# Minibinder substitutions against a Cytophagales cupin

The target was a cupin from Cytophagales.

Target sequence: MSLTETYQYNGQGYYPFLIREGWQVAQLNYVEDRRPENIKSLEVHHLTDKAFMLIHGSALLVSAEINAENITYSMIHMNSGILYNIPKKVWHTVALKEETKVLIIEKDKTHLEDSELYDLNDKQYKQFLQEIHKIW

Starting binder: SLEEELGALRRAKFFLGHSYGYARGQLDQLPETPDNAQERQSIKFEIELLERKKEVVTREIARVEELIAQQ

Computed backbone of the complex, before any changes:
Amino acid sequence: MSLTETYQYNGQGYYPFLIREGWQVAQLNYVEDRRPENIKSLEVHHLTDKAFMLIHGSALLVSAEINAENITYSMIHMNSGILYNIPKKVWHTVALKEETKVLIIEKDKTHLEDSELYDLNDKQYKQFLQEIHKIW
Amino acid sequence: SLEEELGALRRAKFFLGHSYGYARGQLDQLPETPDNAQERQSIKFEIELLERKKEVVTREIARVEELIAQQ
Repeated sequence: MSLTETYQYNGQGYYPFLIREGWQVAQLNYVEDRRPENIKSLEVHHLTDKAFMLIHGSALLVSAEINAENITYSMIHMNSGILYNIPKKVWHTVALKEETKVLIIEKDKTHLEDSELYDLNDKQYKQFLQEIHKIW
Repeated sequence: SLEEELGALRRAKFFLGHSYGYARGQLDQLPETPDNAQERQSIKFEIELLERKKEVVTREIARVEELIAQQ
């Protein structure tokens, strides 16, 4: 039994390697669903913030404001060593390129208890892709 | 409609993916001891169920996407 615990995840997709009361640390690794062309929805959490940090690779952190049919996207090409916090009630998603790993710090059970999805319509999706392609 | 069905399937895939990752994380953080054997087995069954559900939803998404493309 070690006094220091170590964790590593080299699979695809979402994996929380530390789950504690009130907080968890997860990693999101590249999976095909995280390619821009495969991102068809935004997500929001109403009760908690969600923080992101790039470990390796290339990731685009997307925030959005939805006003009726119109979406204003804010897109950040993530840099290593910077912590990006998405406040509660902010629509967001993250796009990844191959071999990318992103650390996520969040309230425990957020995806079980506090997640809502917004499905992009054709116009919103095309705008999403157009804006991504301008900077990534 | 097919578009509504696709939306529901994509929503299901999103939540199944996160539930799967969470269950995997739970199992890996639960020590392999006799006291935990029953709980570990329960989580393993949940993981297997989630894998099957993910496979079904993925196939259904592909089927519905093909039908929409044929419209």

All structures and all shifts in binding described here were computed, and none was checked by experiment.

## Around target His111 and Pro16

The first candidate combined H18L, D35E, E39R and L49R, and computed binding stayed about level. Binder Leu18 lay against target Tyr14 and His111 as histidine had, while the other substitutions, on the second helix, made no lasting contact with the target. The starting design remained the current lead.

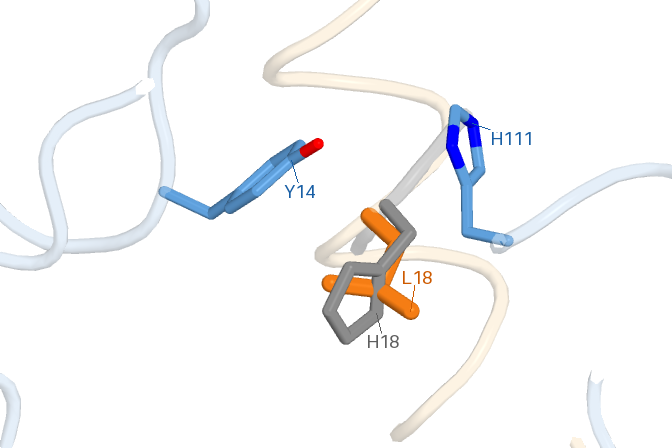
H18L beside target Tyr14 and His111, with the old side chain gray, the new one orange and target residues blue. Dashes in these pictures mark polar contacts in a single prediction; the text goes by what most predictions agree on, which may be fewer bonds.

G25M was predicted to strengthen binding and became the current lead. Glycine, on the first helix, had only grazed target Tyr15, Pro16 and Ile19, whereas methionine settled against them, probably filling a nonpolar gap. Binder Tyr22 also gained a hydrogen bond to target Gln24, although binder Gln29 lost some contact with the target.

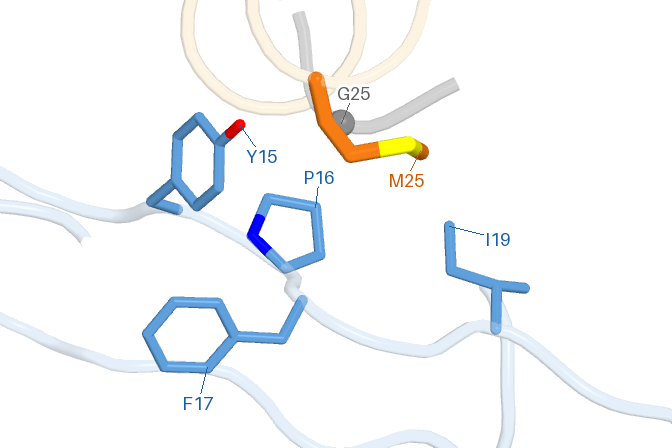
G25M with target Tyr15, Pro16, Phe17 and Ile19.

With F14Y and R24K, computed binding went up, and both were carried forward. Binder Tyr14 kept phenylalanine's packing on target Glu43, Ser115 and Leu117 and added hydrogen bonds to Glu43, His111 and Ser115. Binder Lys24 rested on target Tyr15 as arginine had. The new hydroxyl was a plausible contributor, but neither substitution was tested alone here.

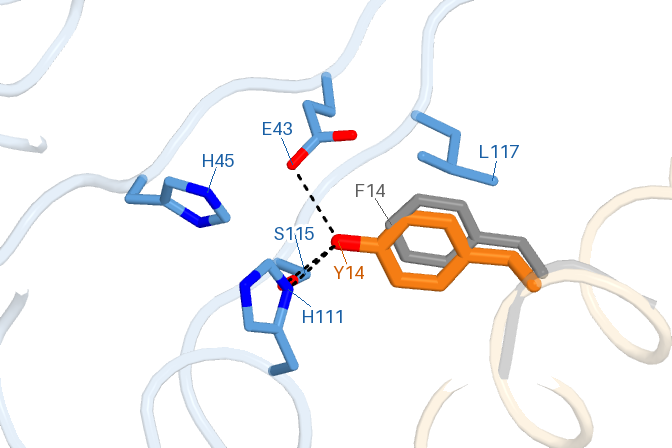
F14Y among target Glu43, His111, Ser115 and Leu117.

M25S made no clear difference to the prediction, and methionine stayed. Serine gave up target Ile19 but still touched Tyr15 and Pro16 and hydrogen-bonded to the Pro16 backbone. That bond may have offset the lost nonpolar contact.

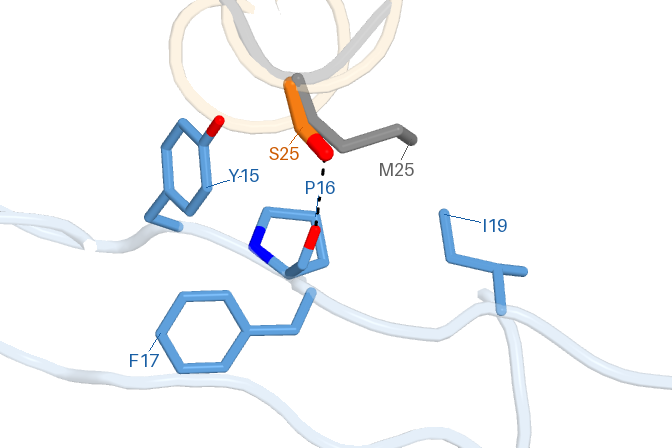
M25S with target Tyr15, Pro16 and Ile19.

A candidate carrying F15Y and H18Y tied with the current lead in the prediction and was not kept. Binder Tyr15 leaned on target Leu112 just as phenylalanine had. Binder Tyr18 preserved the packing on target Tyr14 and His111 but lacked histidine's hydrogen bond to His111.

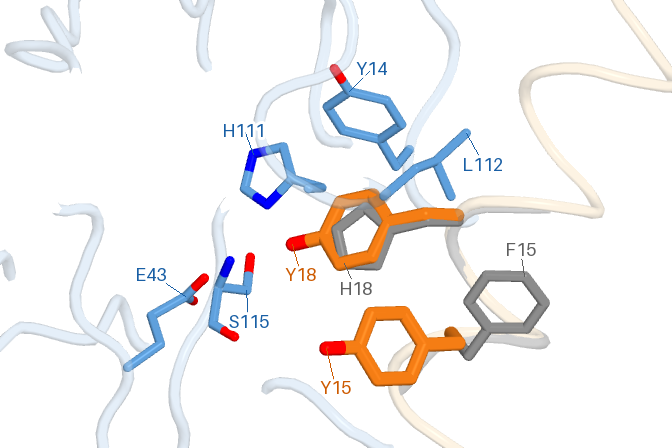
H18Y and F15Y near target Tyr14, His111 and Leu112.

## Charged side chains and the second helix

K13R, H18D, Q29R and E65R together were expected to reduce affinity sharply. Binder Arg13 kept the salt bridge to target Asp33, and Arg29 gained contact with target Tyr7. However, binder Asp18 no longer packed on target Tyr14, Arg65 lost glutamate's salt bridge to target Lys40, and binder Tyr14 let go of target Ser115. The lost ring packing and the charge reversal were both plausible causes.

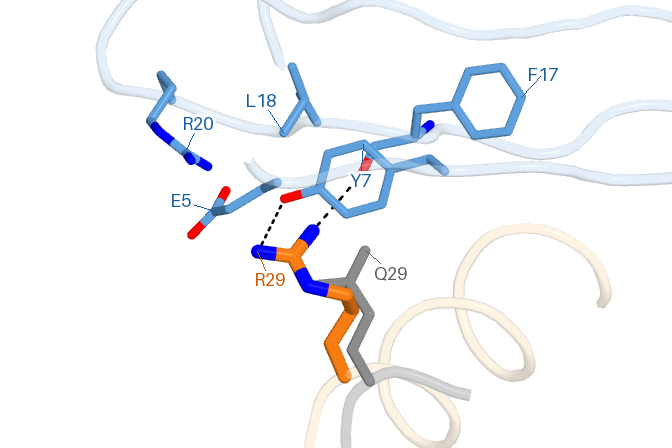
Q29R near target Tyr7, Phe17 and Leu18.

F45D left computed binding essentially unchanged and was set aside. Neither phenylalanine nor aspartate engaged the target from this second-helix position, which probably explained the tolerance.

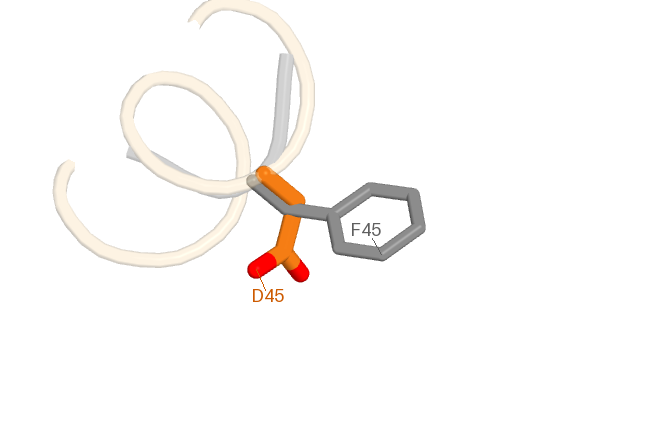
F45D, with no target residue near enough to be drawn.

R11Y came out far behind in the prediction. Binder Arg11 had packed against target Leu117, hydrogen-bonded to its backbone and formed a salt bridge with Asp119. The variant could not be placed reliably on the target, so its contacts were unknown, but a neutral ring could not have supplied that charge pairing.

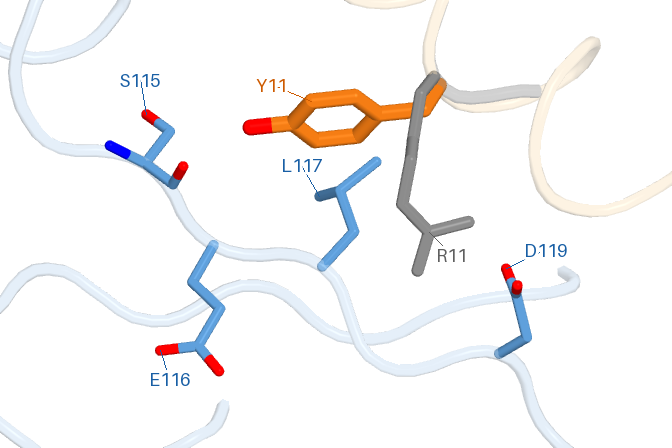
R11Y laid onto the earlier design's pose, beside target Ser115, Leu117 and Asp119.

## The target's Pro16 patch and Lys40 loop

Pairing M25S with Q70A neither raised nor lowered computed binding appreciably, so the current lead stood. Binder Ser25 again exchanged contact with target Ile19 for a hydrogen bond to the Pro16 backbone. Binder position 70 had no lasting target contact as either residue.

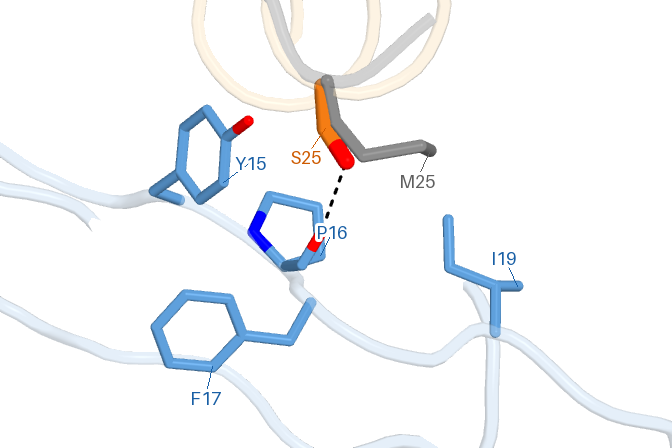
M25S beside target Tyr15, Pro16, Phe17 and Ile19.

Computed binding fell steeply with R10L, R11H, Y14V and E65S, and no dependable bound arrangement emerged. The substitutions removed the side chains that had contacted target Lys40, paired with Asp119 and hydrogen-bonded to Glu43. The loss of Arg11 might have sufficed, given R11Y, but the effects could not be separated.

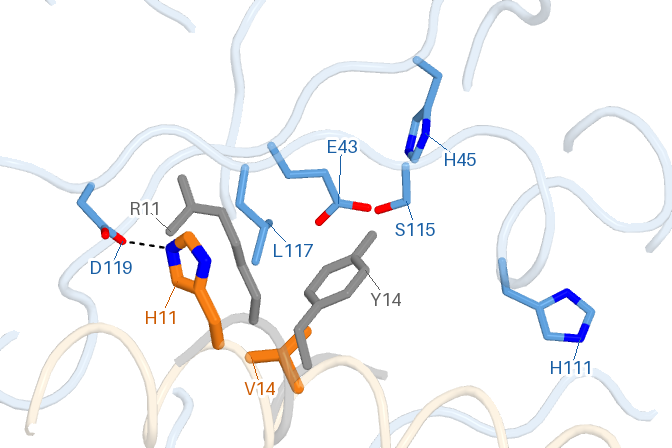
Y14V and R11H near target Glu43, His111, Leu117 and Asp119.

M25I was predicted to weaken binding. Isoleucine kept target Tyr15 and Pro16 but touched Phe17 in place of Ile19. Shorter than methionine and branched near the backbone, it apparently could not reach Ile19, and it lacked serine's compensating hydrogen bond.

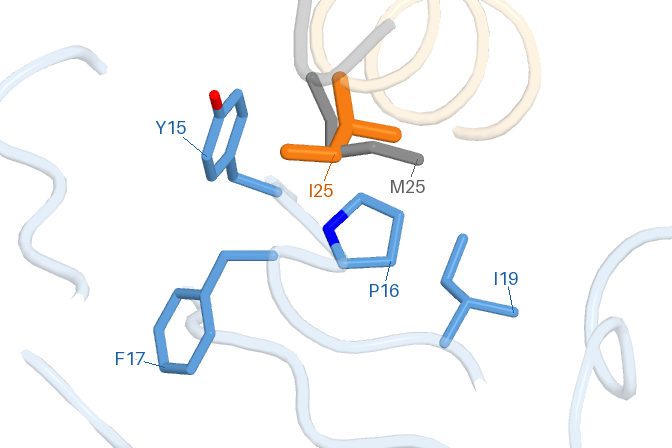
M25I with target Tyr15, Pro16, Phe17 and Ile19.

R10K also came out behind in the prediction. Binder Arg10 had lain against target Lys40 despite their like charges, while lysine held no lasting contact. Since the charge was unchanged, arginine's broader, flatter end may have provided useful packing.

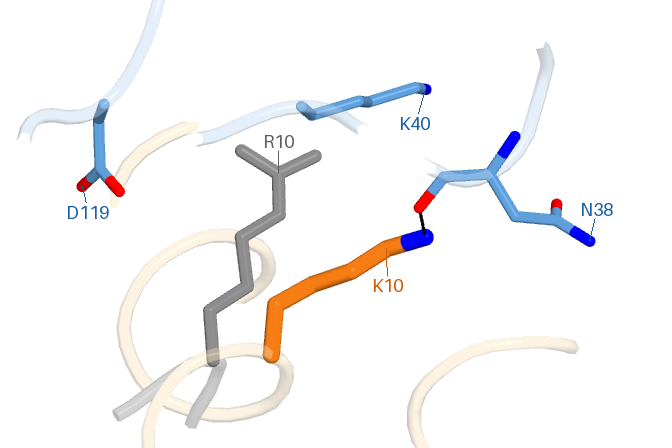
R10K near target Asn38, Lys40 and Asp119.

For R10F, F15W, M25A and Q29M, computed binding went down. Binder Phe10 packed on target Asn38 and Lys40, but Trp15 lost target Leu112, Ala25 lost target Ile19, and Met29 could not reproduce glutamine's hydrogen bond to the target Phe17 backbone. The salt bridge from binder Glu65 to target Lys40 also disappeared. Any of these losses could have contributed.

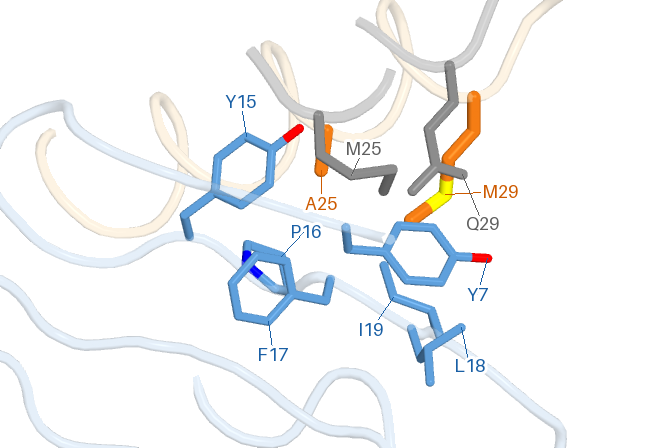
M25A and Q29M near target Tyr15, Pro16, Phe17 and Ile19.

## Along target Tyr14 and Tyr15

The combination of K13S, H18L, G21D and M25I was expected to reduce affinity greatly, and its placement on the target was uncertain. It removed the salt bridge to target Asp33 and histidine's hydrogen bond to His111, and included the unfavorable Ile25. It also put a charged side chain where binder Gly21 had skimmed target Tyr14, Tyr15 and Pro16.

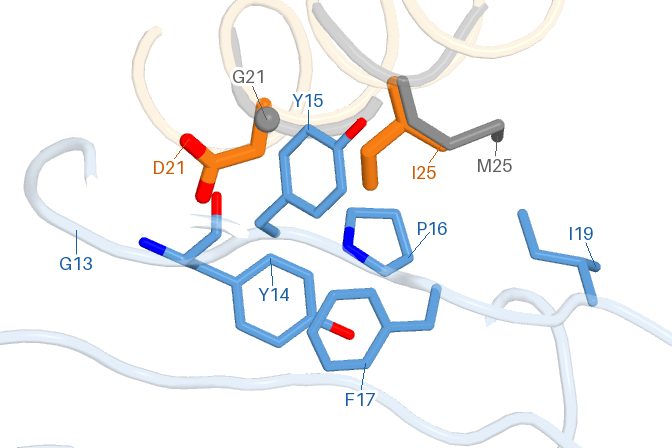
M25I and G21D laid onto the earlier design's pose, near target Tyr14, Tyr15, Pro16 and Ile19.

G21L alone was predicted to weaken binding severely, again without a trustworthy model of the complex. The first helix probably passed too close to target Tyr14, Tyr15 and Pro16 to admit a larger side chain, which would also fit the result with Asp21.

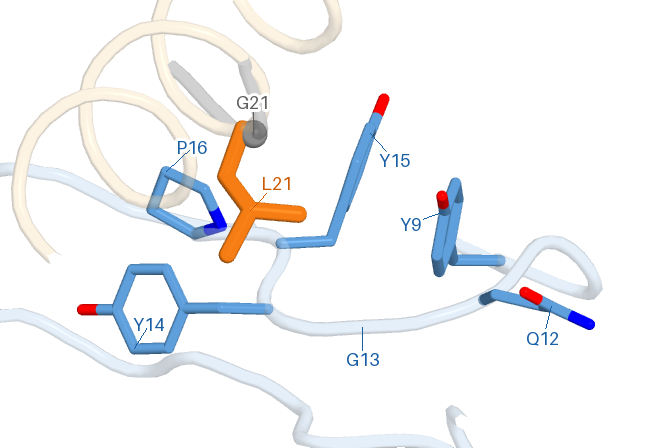
G21L laid onto the earlier design's pose, beside target Gly13, Tyr14, Tyr15 and Pro16.

## Around target Arg34 and Glu43

A candidate with G7N, H18Y, M25S and A37G came out ahead in the prediction and became the current lead. Binder Asn7 packed on target Asp119, which glycine had only brushed. Binder Tyr18 kept the packing on target Tyr14 and His111 and hydrogen-bonded to Arg34 instead of His111. Ser25 bonded to the target Pro16 backbone, and position 37 stayed out of contact.

Elsewhere, binder Phe15 gained packing on target Ser115 and Leu117, while binder Tyr14 lost its hydrogen bonds to His111 and Ser115. H18Y and M25S had each appeared in neutral candidates, making Asn7 a tempting explanation, but the Arg34 bond was also new and no variant isolated the cause.

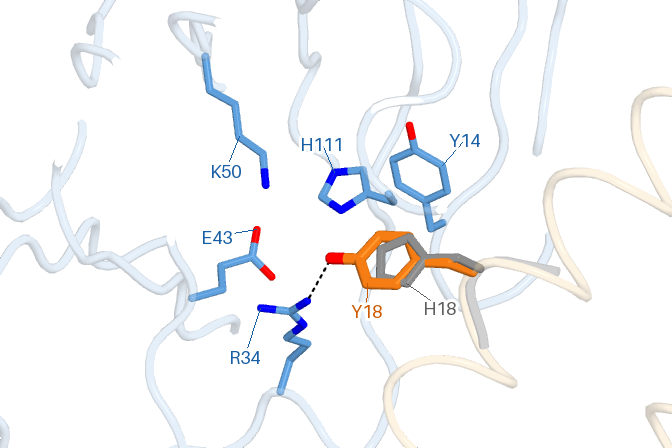
H18Y among target Tyr14, Arg34, Glu43 and His111.

Y14F left computed binding about the same, and tyrosine was retained. Phenylalanine replaced the hydrogen bond to target Glu43 with packing and still lay against Leu117. In this background, the ring seemed to matter more than its hydroxyl.

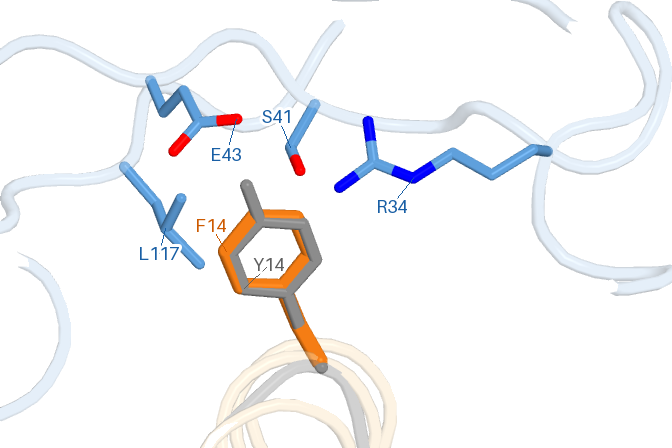
Y14F near target Arg34, Glu43 and Leu117.

With R10L, Y14N, Y18F and D28N, computed binding dropped a long way. Binder Leu10 still touched target Lys40, but Asn14 lost Glu43 and scarcely reached Leu117. Binder Phe18 kept its packing without the bond to target Arg34, and Asn28 lost aspartate's hydrogen bond to target Tyr15. Binder Phe15 also shifted from target Ser115 and Leu117 to Leu112. The decline could not be assigned to any one substitution.

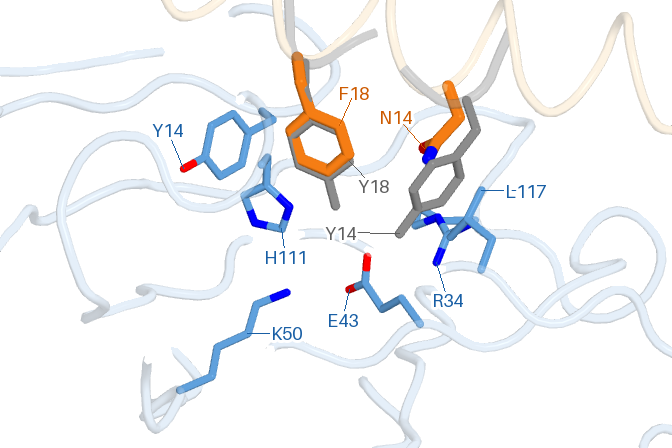
Y18F and Y14N near target Tyr14, Arg34, Glu43, His111 and Leu117.

## What the predictions favor

The best design carried G7N, F14Y, H18Y, R24K, G25S and A37G relative to the start. It came out far ahead of the starting binder in the prediction, with a confidently modelled interface.

Final binder: SLEEELNALRRAKYFLGYSYGYAKSQLDQLPETPDNGQERQSIKFEIELLERKKEVVTREIARVEELIAQQ

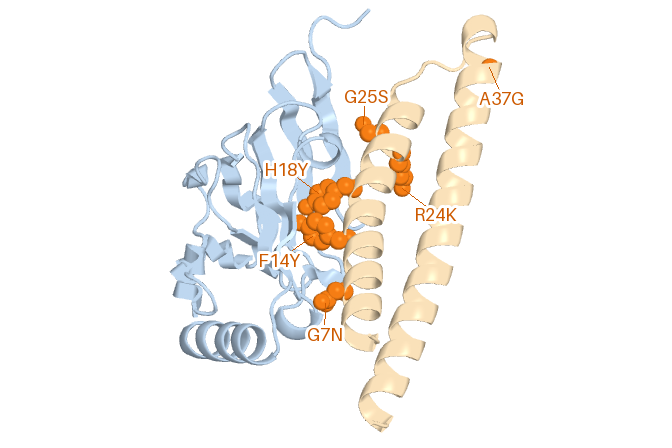
The final complex, with the target pale blue, the binder pale orange and side chains that differ from the start as orange spheres.

The predictions favored a first helix that carried the interface, with the clearest preferences being Arg11 against target Leu117 and Asp119, arginine over lysine at position 10 beside target Lys40, and glycine at position 21. Position 25 suited either methionine reaching target Ile19 or serine bonding to the Pro16 backbone.

Aromatic rings covered much of the remaining surface: tyrosine or phenylalanine at binder position 14 by target Glu43 and Leu117, Phe15 by target Ser115 and Leu117, Tyr18 by target Tyr14, His111 and Arg34, and Tyr22 by target Ile19 and Gln24. With less direct evidence, the models supported binder Asn7 at target Asp119, Lys13 at Asp33, Lys24 and Asp28 at Tyr15, and Gln29 at the Phe17 backbone.

The predictions argued against replacing Arg11, adding bulk at position 21 or placing isoleucine at position 25. Small side chains at position 14 and removal of Glu65 were also suspect, though tested only in combinations. Second-helix positions away from the target appeared tolerant of change.